The starting design is a 121-residue nanobody that finds no settled position on its target, a LURP-one-related family protein from Flavobacterium. All structures and binding changes here are computed, not measured, and reflect how each variant's predicted interface is rated.

Target sequence: MDVRIVSKTFSLSGKKNIFLDNQKLYYTITDSVGGQECVKLIDKQSNIVISIIIRDITLLQDSYTIRFLNRENKPVAFKRTEYWKHNYEGSYHDDTYTIKENAFKVYGILKNGQEIGYWLKSRNFLPTNEDNFKLSDEITDFELVLSLCLIIHEKESDKRNQG

Starting design: QVQLVESGGGLVQAGGSLRLSCAASGFTVSTHWMHWYRQAPGKEREWVAAILSFVDITHYADSVKGRFTISRDNAKNTVYLQMNSLKPEDTAVYYCNVELYRVGGGDEHYWGQGTQVTVSS

A model of the two together, with the target as the first chain:
Amino acid sequence: MDVRIVSKTFSLSGKKNIFLDNQKLYYTITDSVGGQECVKLIDKQSNIVISIIIRDITLLQDSYTIRFLNRENKPVAFKRTEYWKHNYEGSYHDDTYTIKENAFKVYGILKNGQEIGYWLKSRNFLPTNEDNFKLSDEITDFELVLSLCLIIHEKESDKRNQG
Amino acid sequence: QVQLVESGGGLVQAGGSLRLSCAASGFTVSTHWMHWYRQAPGKEREWVAAILSFVDITHYADSVKGRFTISRDNAKNTVYLQMNSLKPEDTAVYYCNVELYRVGGGDEHYWGQGTQVTVSS
Repeated sequence: MDVRIVSKTFSLSGKKNIFLDNQKLYYTITDSVGGQECVKLIDKQSNIVISIIIRDITLLQDSYTIRFLNRENKPVAFKRTEYWKHNYEGSYHDDTYTIKENAFKVYGILKNGQEIGYWLKSRNFLPTNEDNFKLSDEITDFELVLSLCLIIHEKESDKRNQG
Repeated sequence: QVQLVESGGGLVQAGGSLRLSCAASGFTVSTHWMHWYRQAPGKEREWVAAILSFVDITHYADSVKGRFTISRDNAKNTVYLQMNSLKPEDTAVYYCNVELYRVGGGDEHYWGQGTQVTVSS
């Protein structure tokens, strides 16, 4: 399964389109919840918010929180696990999910130590920027994994803006 | 138990070709980074090529780019290194390697015993 997260270089709205196997099925908006900036993942067909992704900068560590709005409302925290890499880990039910930066400065998405997704690279063609992911067809919680793709996308967007 | 077994090494003339195999057990090659390294006598072990898992993403050292191809067969749980246009400086013991991520513990590398490649001029 192929995921593309696409933004326009000059967009002021912060809206991003998400394509699954070339079908536009989701989008995001940037919003504020309780004074914290967040990214809302939205189903295109229904306009229902699936999850809210919040970067929490008030912790000693850089972390992300995923709050699902279409299921039981327990937030999932993804905390940075290593000083020298952009690795994040969080638990959801009985599973541990990891965002792992590899030796080639790319990201893997792991479930219980097994790679289930891979960030391919950013493509920056004016007027658009794209982050591309390859996901396993064996994923059981697609909305969680898609929210992890958005965390990677936010980290890569930060690198582009700082550089 | 993680085990890697290399094969396919031998003696070949410069300009020739060899195909190395790495049979893996105790893990699935499709879900991990797989590498080839080499070590010539009196030198440090050198990274050669990598393949990521289920997406067939490949990386190569500059010294082998365009001559070597890393590949896999998931059904056989095996990784290959096709080596073309071989040069005397490619003479080394070639090692297969896997990266296994341990939750909470980080990356661990596992090695095979290696296979000798000798390129005569």

Residues are numbered sequentially along each chain, not by an antibody scheme.

## Round 1

The edits L52M + H59W + Y101V alter CDR2 and CDR3 of the binder. With the starting design unplaced, the old residues have no known partners. The modelled interaction gets weaker, and the starting sequence remains the working design. The variant has no reliable placement either, so contacts cannot explain the loss.

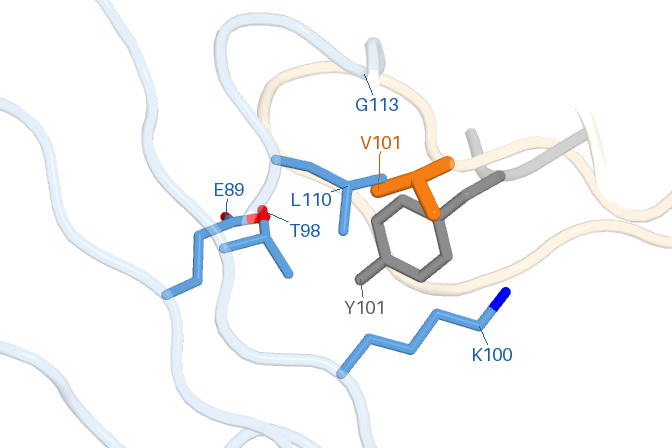
Y101V is shown with target E89, T98, K100, L110 and G113, with the old side chain gray, the new one orange and target residues blue. These views use one predicted model apiece and draw its polar contacts as dashes; the discussion ignores those that don't recur across predictions.

## Round 2

S30R replaces a small CDR1 serine, whose contacts are likewise unknown, with a long, positively charged side chain. The modelled interaction gets stronger, and the edit is kept. The binder now takes a definite position, with R30 forming a salt bridge to E138 in a target loop. This charge pairing probably helps anchor it.

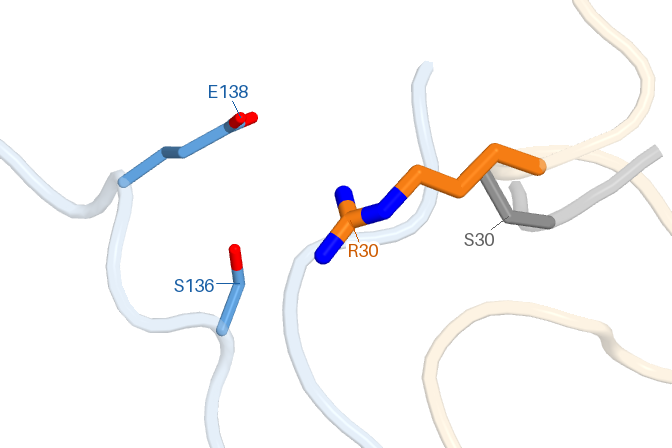
S30R is shown with target S136 and E138.

## Round 3

G104K puts a lysine in place of a CDR3 glycine that grazes target E89. The result is a weaker modelled interaction, so glycine stays. The variant cannot be placed reliably. Although a nearby glutamate might seem to invite a positive charge, the loop may need glycine's small size or backbone freedom more.

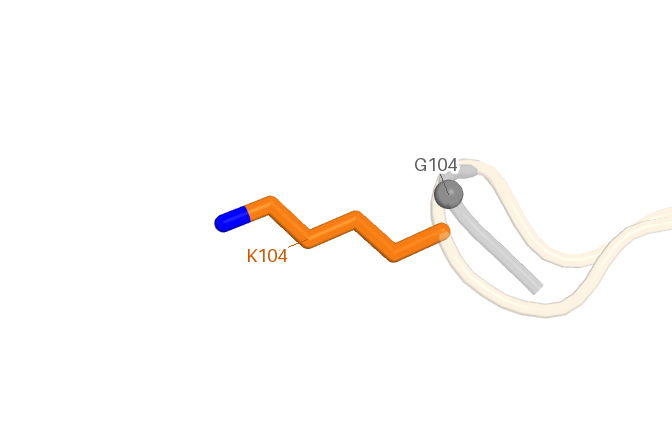
G104K is shown, with no target residue close enough to be drawn.

## Round 4

R30S + H32N restores the original serine and changes a nearby CDR1 histidine. In the working design, R30 pairs with target E138, while H32 lightly brushes target G113 and Q114. The modelled interaction weakens, and neither edit is kept. The binder again lacks a defined position. Loss of the salt bridge is a likely cause, consistent with round 2, though H32N may contribute.

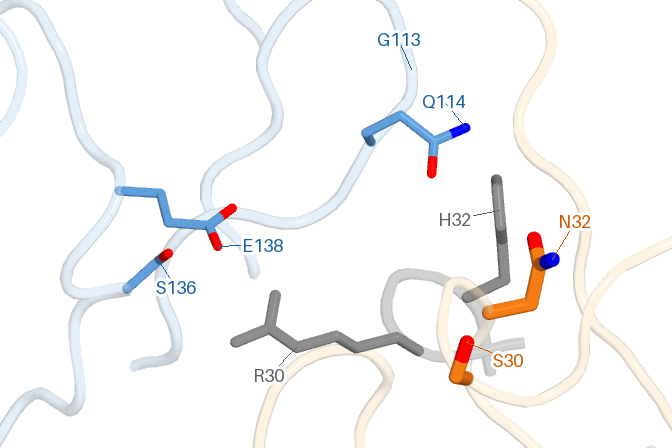
R30S + H32N is shown with target G113, Q114, S136 and E138.

## Round 5

T31N + V55A + D107N makes an edit in each CDR. Binder T31 rests against target Q114 and hydrogen-bonds to it, while its backbone bonds to that of E115. Binder V55 lies against target K134, and binder D107 forms a salt bridge with target K100. Together the edits strengthen the modelled interaction, and all three join the working design.

N31 keeps the packing on Q114 and the backbone pairing, but exchanges the hydrogen bond to Q114 for bonds to E138 and the E115 backbone. A55 still touches K134 and now hydrogen-bonds to it through its own backbone. N107 holds K100 by a hydrogen bond instead of a salt bridge, and binder R30 gains a salt bridge to target D137. The richer polar network around CDR1 may account for the gain, but no edit is tested alone.

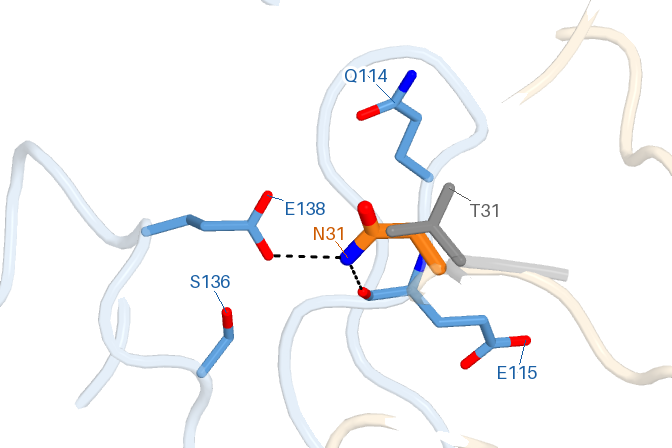
T31N is shown with target Q114, E115, S136 and E138.

## Round 6

R30Y + I57L + E99N changes the arginine paired with target D137 and E138, an isoleucine resting on target Y118, and a glutamate at the edge of target K100. The modelled interaction becomes much weaker, and the edits are dropped. No dependable placement remains. Tyrosine cannot supply the charge that suits the acidic loop, which is a plausible cause, although the other edits may also matter.

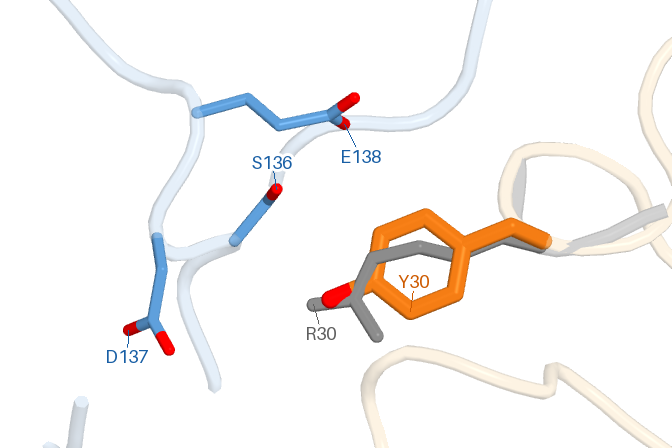
R30Y is shown with target S136, D137 and E138.

## Round 7

N31S + A55V + Y101F alters the binder residues that meet target Q114, E115 and E138 (N31) and target K134 (A55). It also takes the hydroxyl from Y101, which hydrogen-bonds to target E89 and lies across T98, K100 and L110. A large weakening of the modelled interaction follows, leaving the working design unchanged.

The new contacts are uncertain. Phenylalanine cannot make a side-chain hydrogen bond to E89, and serine may be too short to replace asparagine, so several polar links could be lost at once.

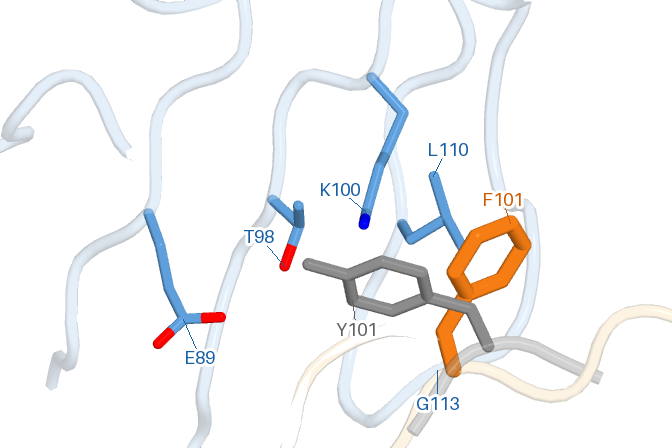
Y101F is shown with target E89, T98, K100, L110 and G113.

## Round 8

The edits are N31L + L52I + E99R. Binder N31 hydrogen-bonds to target E115 and E138, L52 sits against target E115 and Y118, and E99 only just reaches target K100. The modelled interaction weakens sharply, and the variant is set aside, with no clear position on the target. Leucine's side chain cannot hydrogen-bond, isoleucine branches closer to the backbone, and arginine could repel K100. Any of these might be responsible.

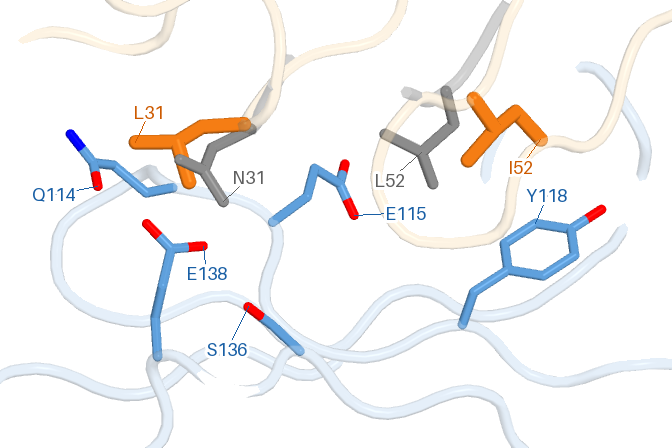
N31L + L52I is shown with target Q114, E115, Y118, S136 and E138, with the variant laid onto the earlier design's pose.

## Round 9

R30W + F54Y replaces the binder's partner for target D137 and E138 and adds a hydroxyl to F54, whose ring nestles against target E115, I116, G117, L135 and S136. The modelled interaction is far weaker, so both old residues stay. The variant has no trustworthy placement. Tryptophan cannot form the salt bridges, and the added hydroxyl may crowd a snug site, but the effects cannot be separated.

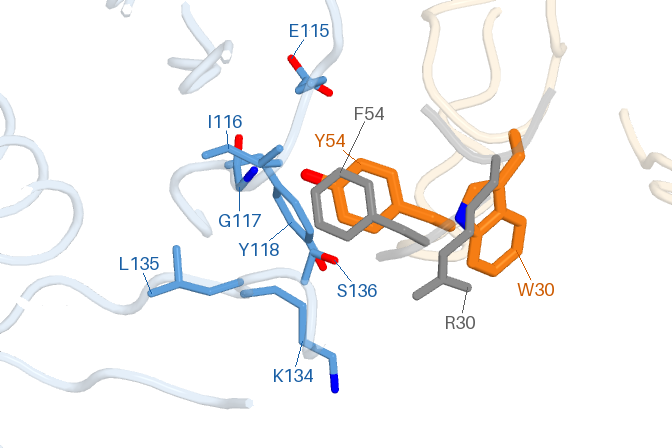
R30W + F54Y is shown with target E115 to Y118 and K134 to S136.

## Round 10

F54G, on its own, removes the ring that covers target E115 to G117, L135 and S136. This greatly weakens the modelled interaction, and F54 is retained. The binder loses its defined position, and here the loss traces to a single edit. The ring's packing is probably a main support of the interface, and glycine may also loosen CDR2.

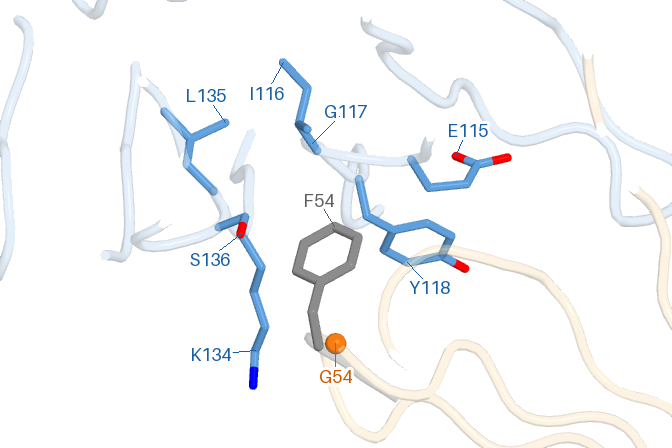
F54G is shown with target E115 to Y118 and K134 to S136, with the variant laid onto the earlier design's pose.

## Round 11

V29I + V103P changes two binder valines. V29 in CDR1 has no lasting contact with the target, while V103 in CDR3 leans on target T96 and N112. The modelled interaction gets much stronger, and both edits enter the working design.

I29 still has no steady partner, and P103 meets the same residues as valine did, so contacts do not explain the gain. Proline may hold CDR3 in a shape that fits, and isoleucine may improve packing within the binder. Neither edit can take sole credit.

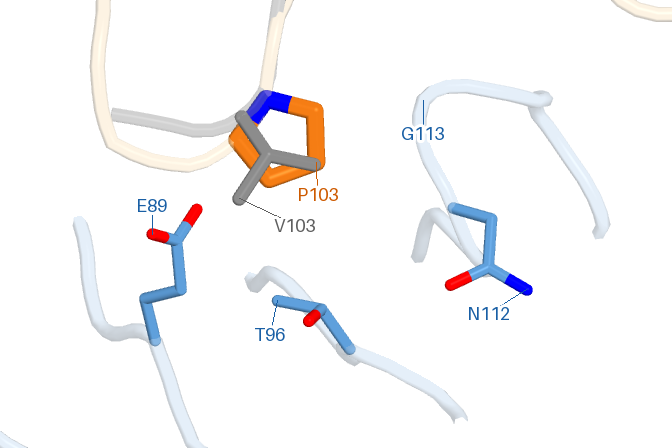
V103P is shown with target E89, T96, N112 and G113.

## Round 12

F54P + Y101L + P103A changes three packing residues. F54 covers the target patch around G117 and L135, Y101 meets target E89, T98, K100 and L110, and P103 touches target T96 and N112. The modelled interaction falls off steeply, and the working design stands. The variant's position is unresolved. Losing both aromatic rings probably removes much of the packing, in line with round 10.

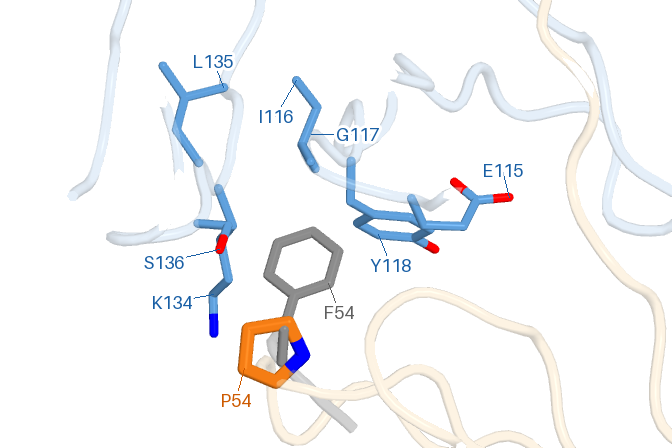
F54P is shown with target E115 to Y118 and K134 to S136, with the variant laid onto the earlier design's pose.

## Round 13

P103V + G104N alters adjacent CDR3 residues. P103 rests on target T96 and N112, and the G104 backbone by now hydrogen-bonds to target E89. The pair makes the modelled interaction much weaker and is discarded. V103 keeps T96 but loses N112, and N104 makes no steady contact. Proline followed by glycine may favor a turn that presents the backbone to E89.

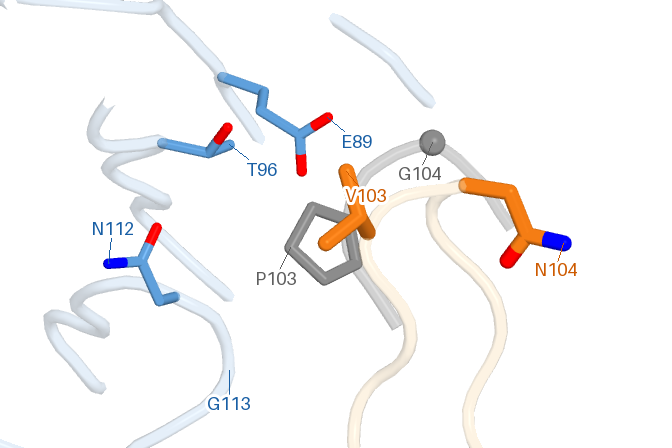
P103V + G104N is shown with target E89, T96, N112 and G113.

## Round 14

G105Y adds a large ring at a CDR3 position with no regular target partner. The modelled interaction is essentially unchanged, and the edit is not adopted. Y105 finds no partner either, and the bond from binder G104 to target E89 disappears. Position 105 appears to tolerate bulk, and that bond alone seems not to be decisive.

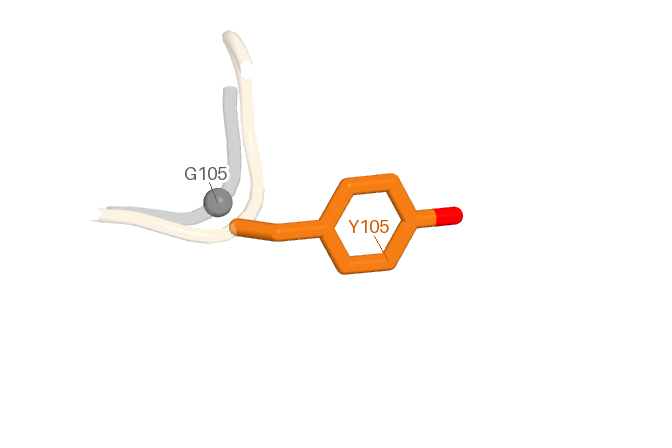
G105Y is shown, with no target residue near enough to be drawn.

## Round 15

G105Y + H109N combines the same tyrosine with another CDR3 edit, and neither old residue consistently touches the target. The modelled interaction holds about level, so the working design stays. Neither new residue engages the target. Binder R30 gains packing against target E138, and binder I57 against target L120, while the G104 bond to target E89 is again lost. These shifts may be minor or may cancel out.

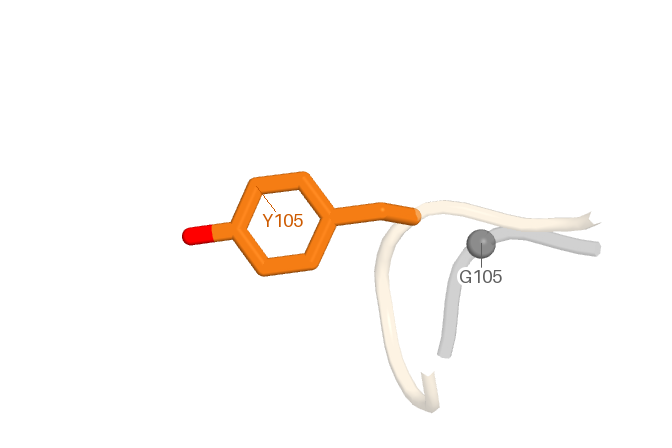
G105Y is shown in this variant, with no target residue within drawing range.

## Round 16

P103E + G104L replaces the proline lying on target T96 and N112 and the glycine bonded to target E89. The modelled interaction comes out far weaker, and the edits are rejected. E103 touches T96 and hydrogen-bonds to it but loses N112, while L104 has no stable contact. As in round 13, the loop's shape probably suffers, and the new hydrogen bond does not appear to compensate.

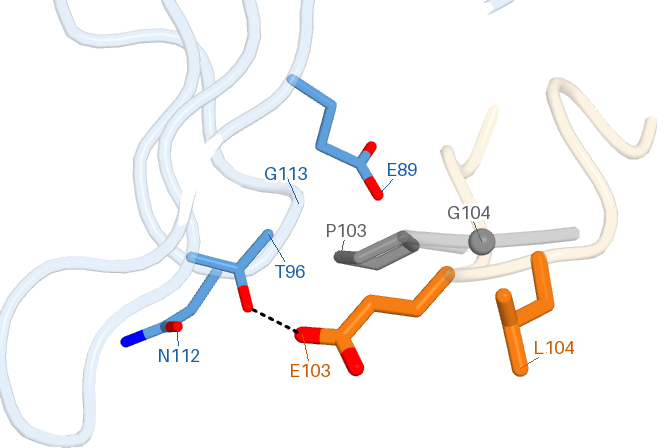
P103E + G104L is shown with target E89, T96, N112 and G113.

## The resulting design

The best design overall comes from round 11 and carries V29I + S30R + T31N + V55A + V103P + D107N. Its modelled interaction is much stronger than that of the starting design, and its interface is predicted with confidence.

Final design: QVQLVESGGGLVQAGGSLRLSCAASGFTIRNHWMHWYRQAPGKEREWVAAILSFADITHYADSVKGRFTISRDNAKNTVYLQMNSLKPEDTAVYYCNVELYRPGGGNEHYWGQGTQVTVSS

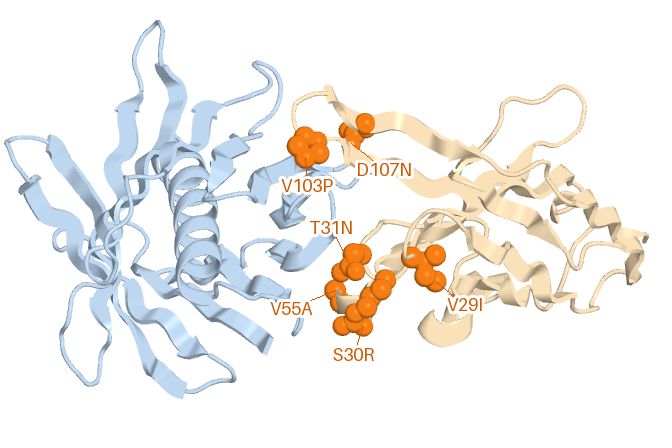
The whole final complex is shown with the target pale blue, the binder pale orange and side chains that differ from the start as orange spheres.

In CDR1, the predictions favor arginine at binder position 30, facing the target's acidic D137 and E138, a gain shown by a single edit. Asparagine at 31 suits target E138 and the E115 backbone, although it arrives together with A55 and N107, which meet target K134 and K100.

For packing, they favor phenylalanine at binder position 54, over target E115 to G117, L135 and S136. Tyrosine at 101 offers a ring to target T98, K100 and L110 and a hydrogen bond to E89, though it is only ever changed in combination. Binder W33, H35, W47, A50 and H59 surround target F104, while binder L52 and I57 rest on target Y118. The individual worth of these contacts is untested.

In CDR3, the predictions favor proline at 103 followed by glycine at 104, whereas positions 105 and 109 accept the edits tried without benefit. The changes to avoid are removing the positive charge at 30, stripping the ring from 54, giving 104 a larger side chain and, less certainly, replacing the tyrosine at 101.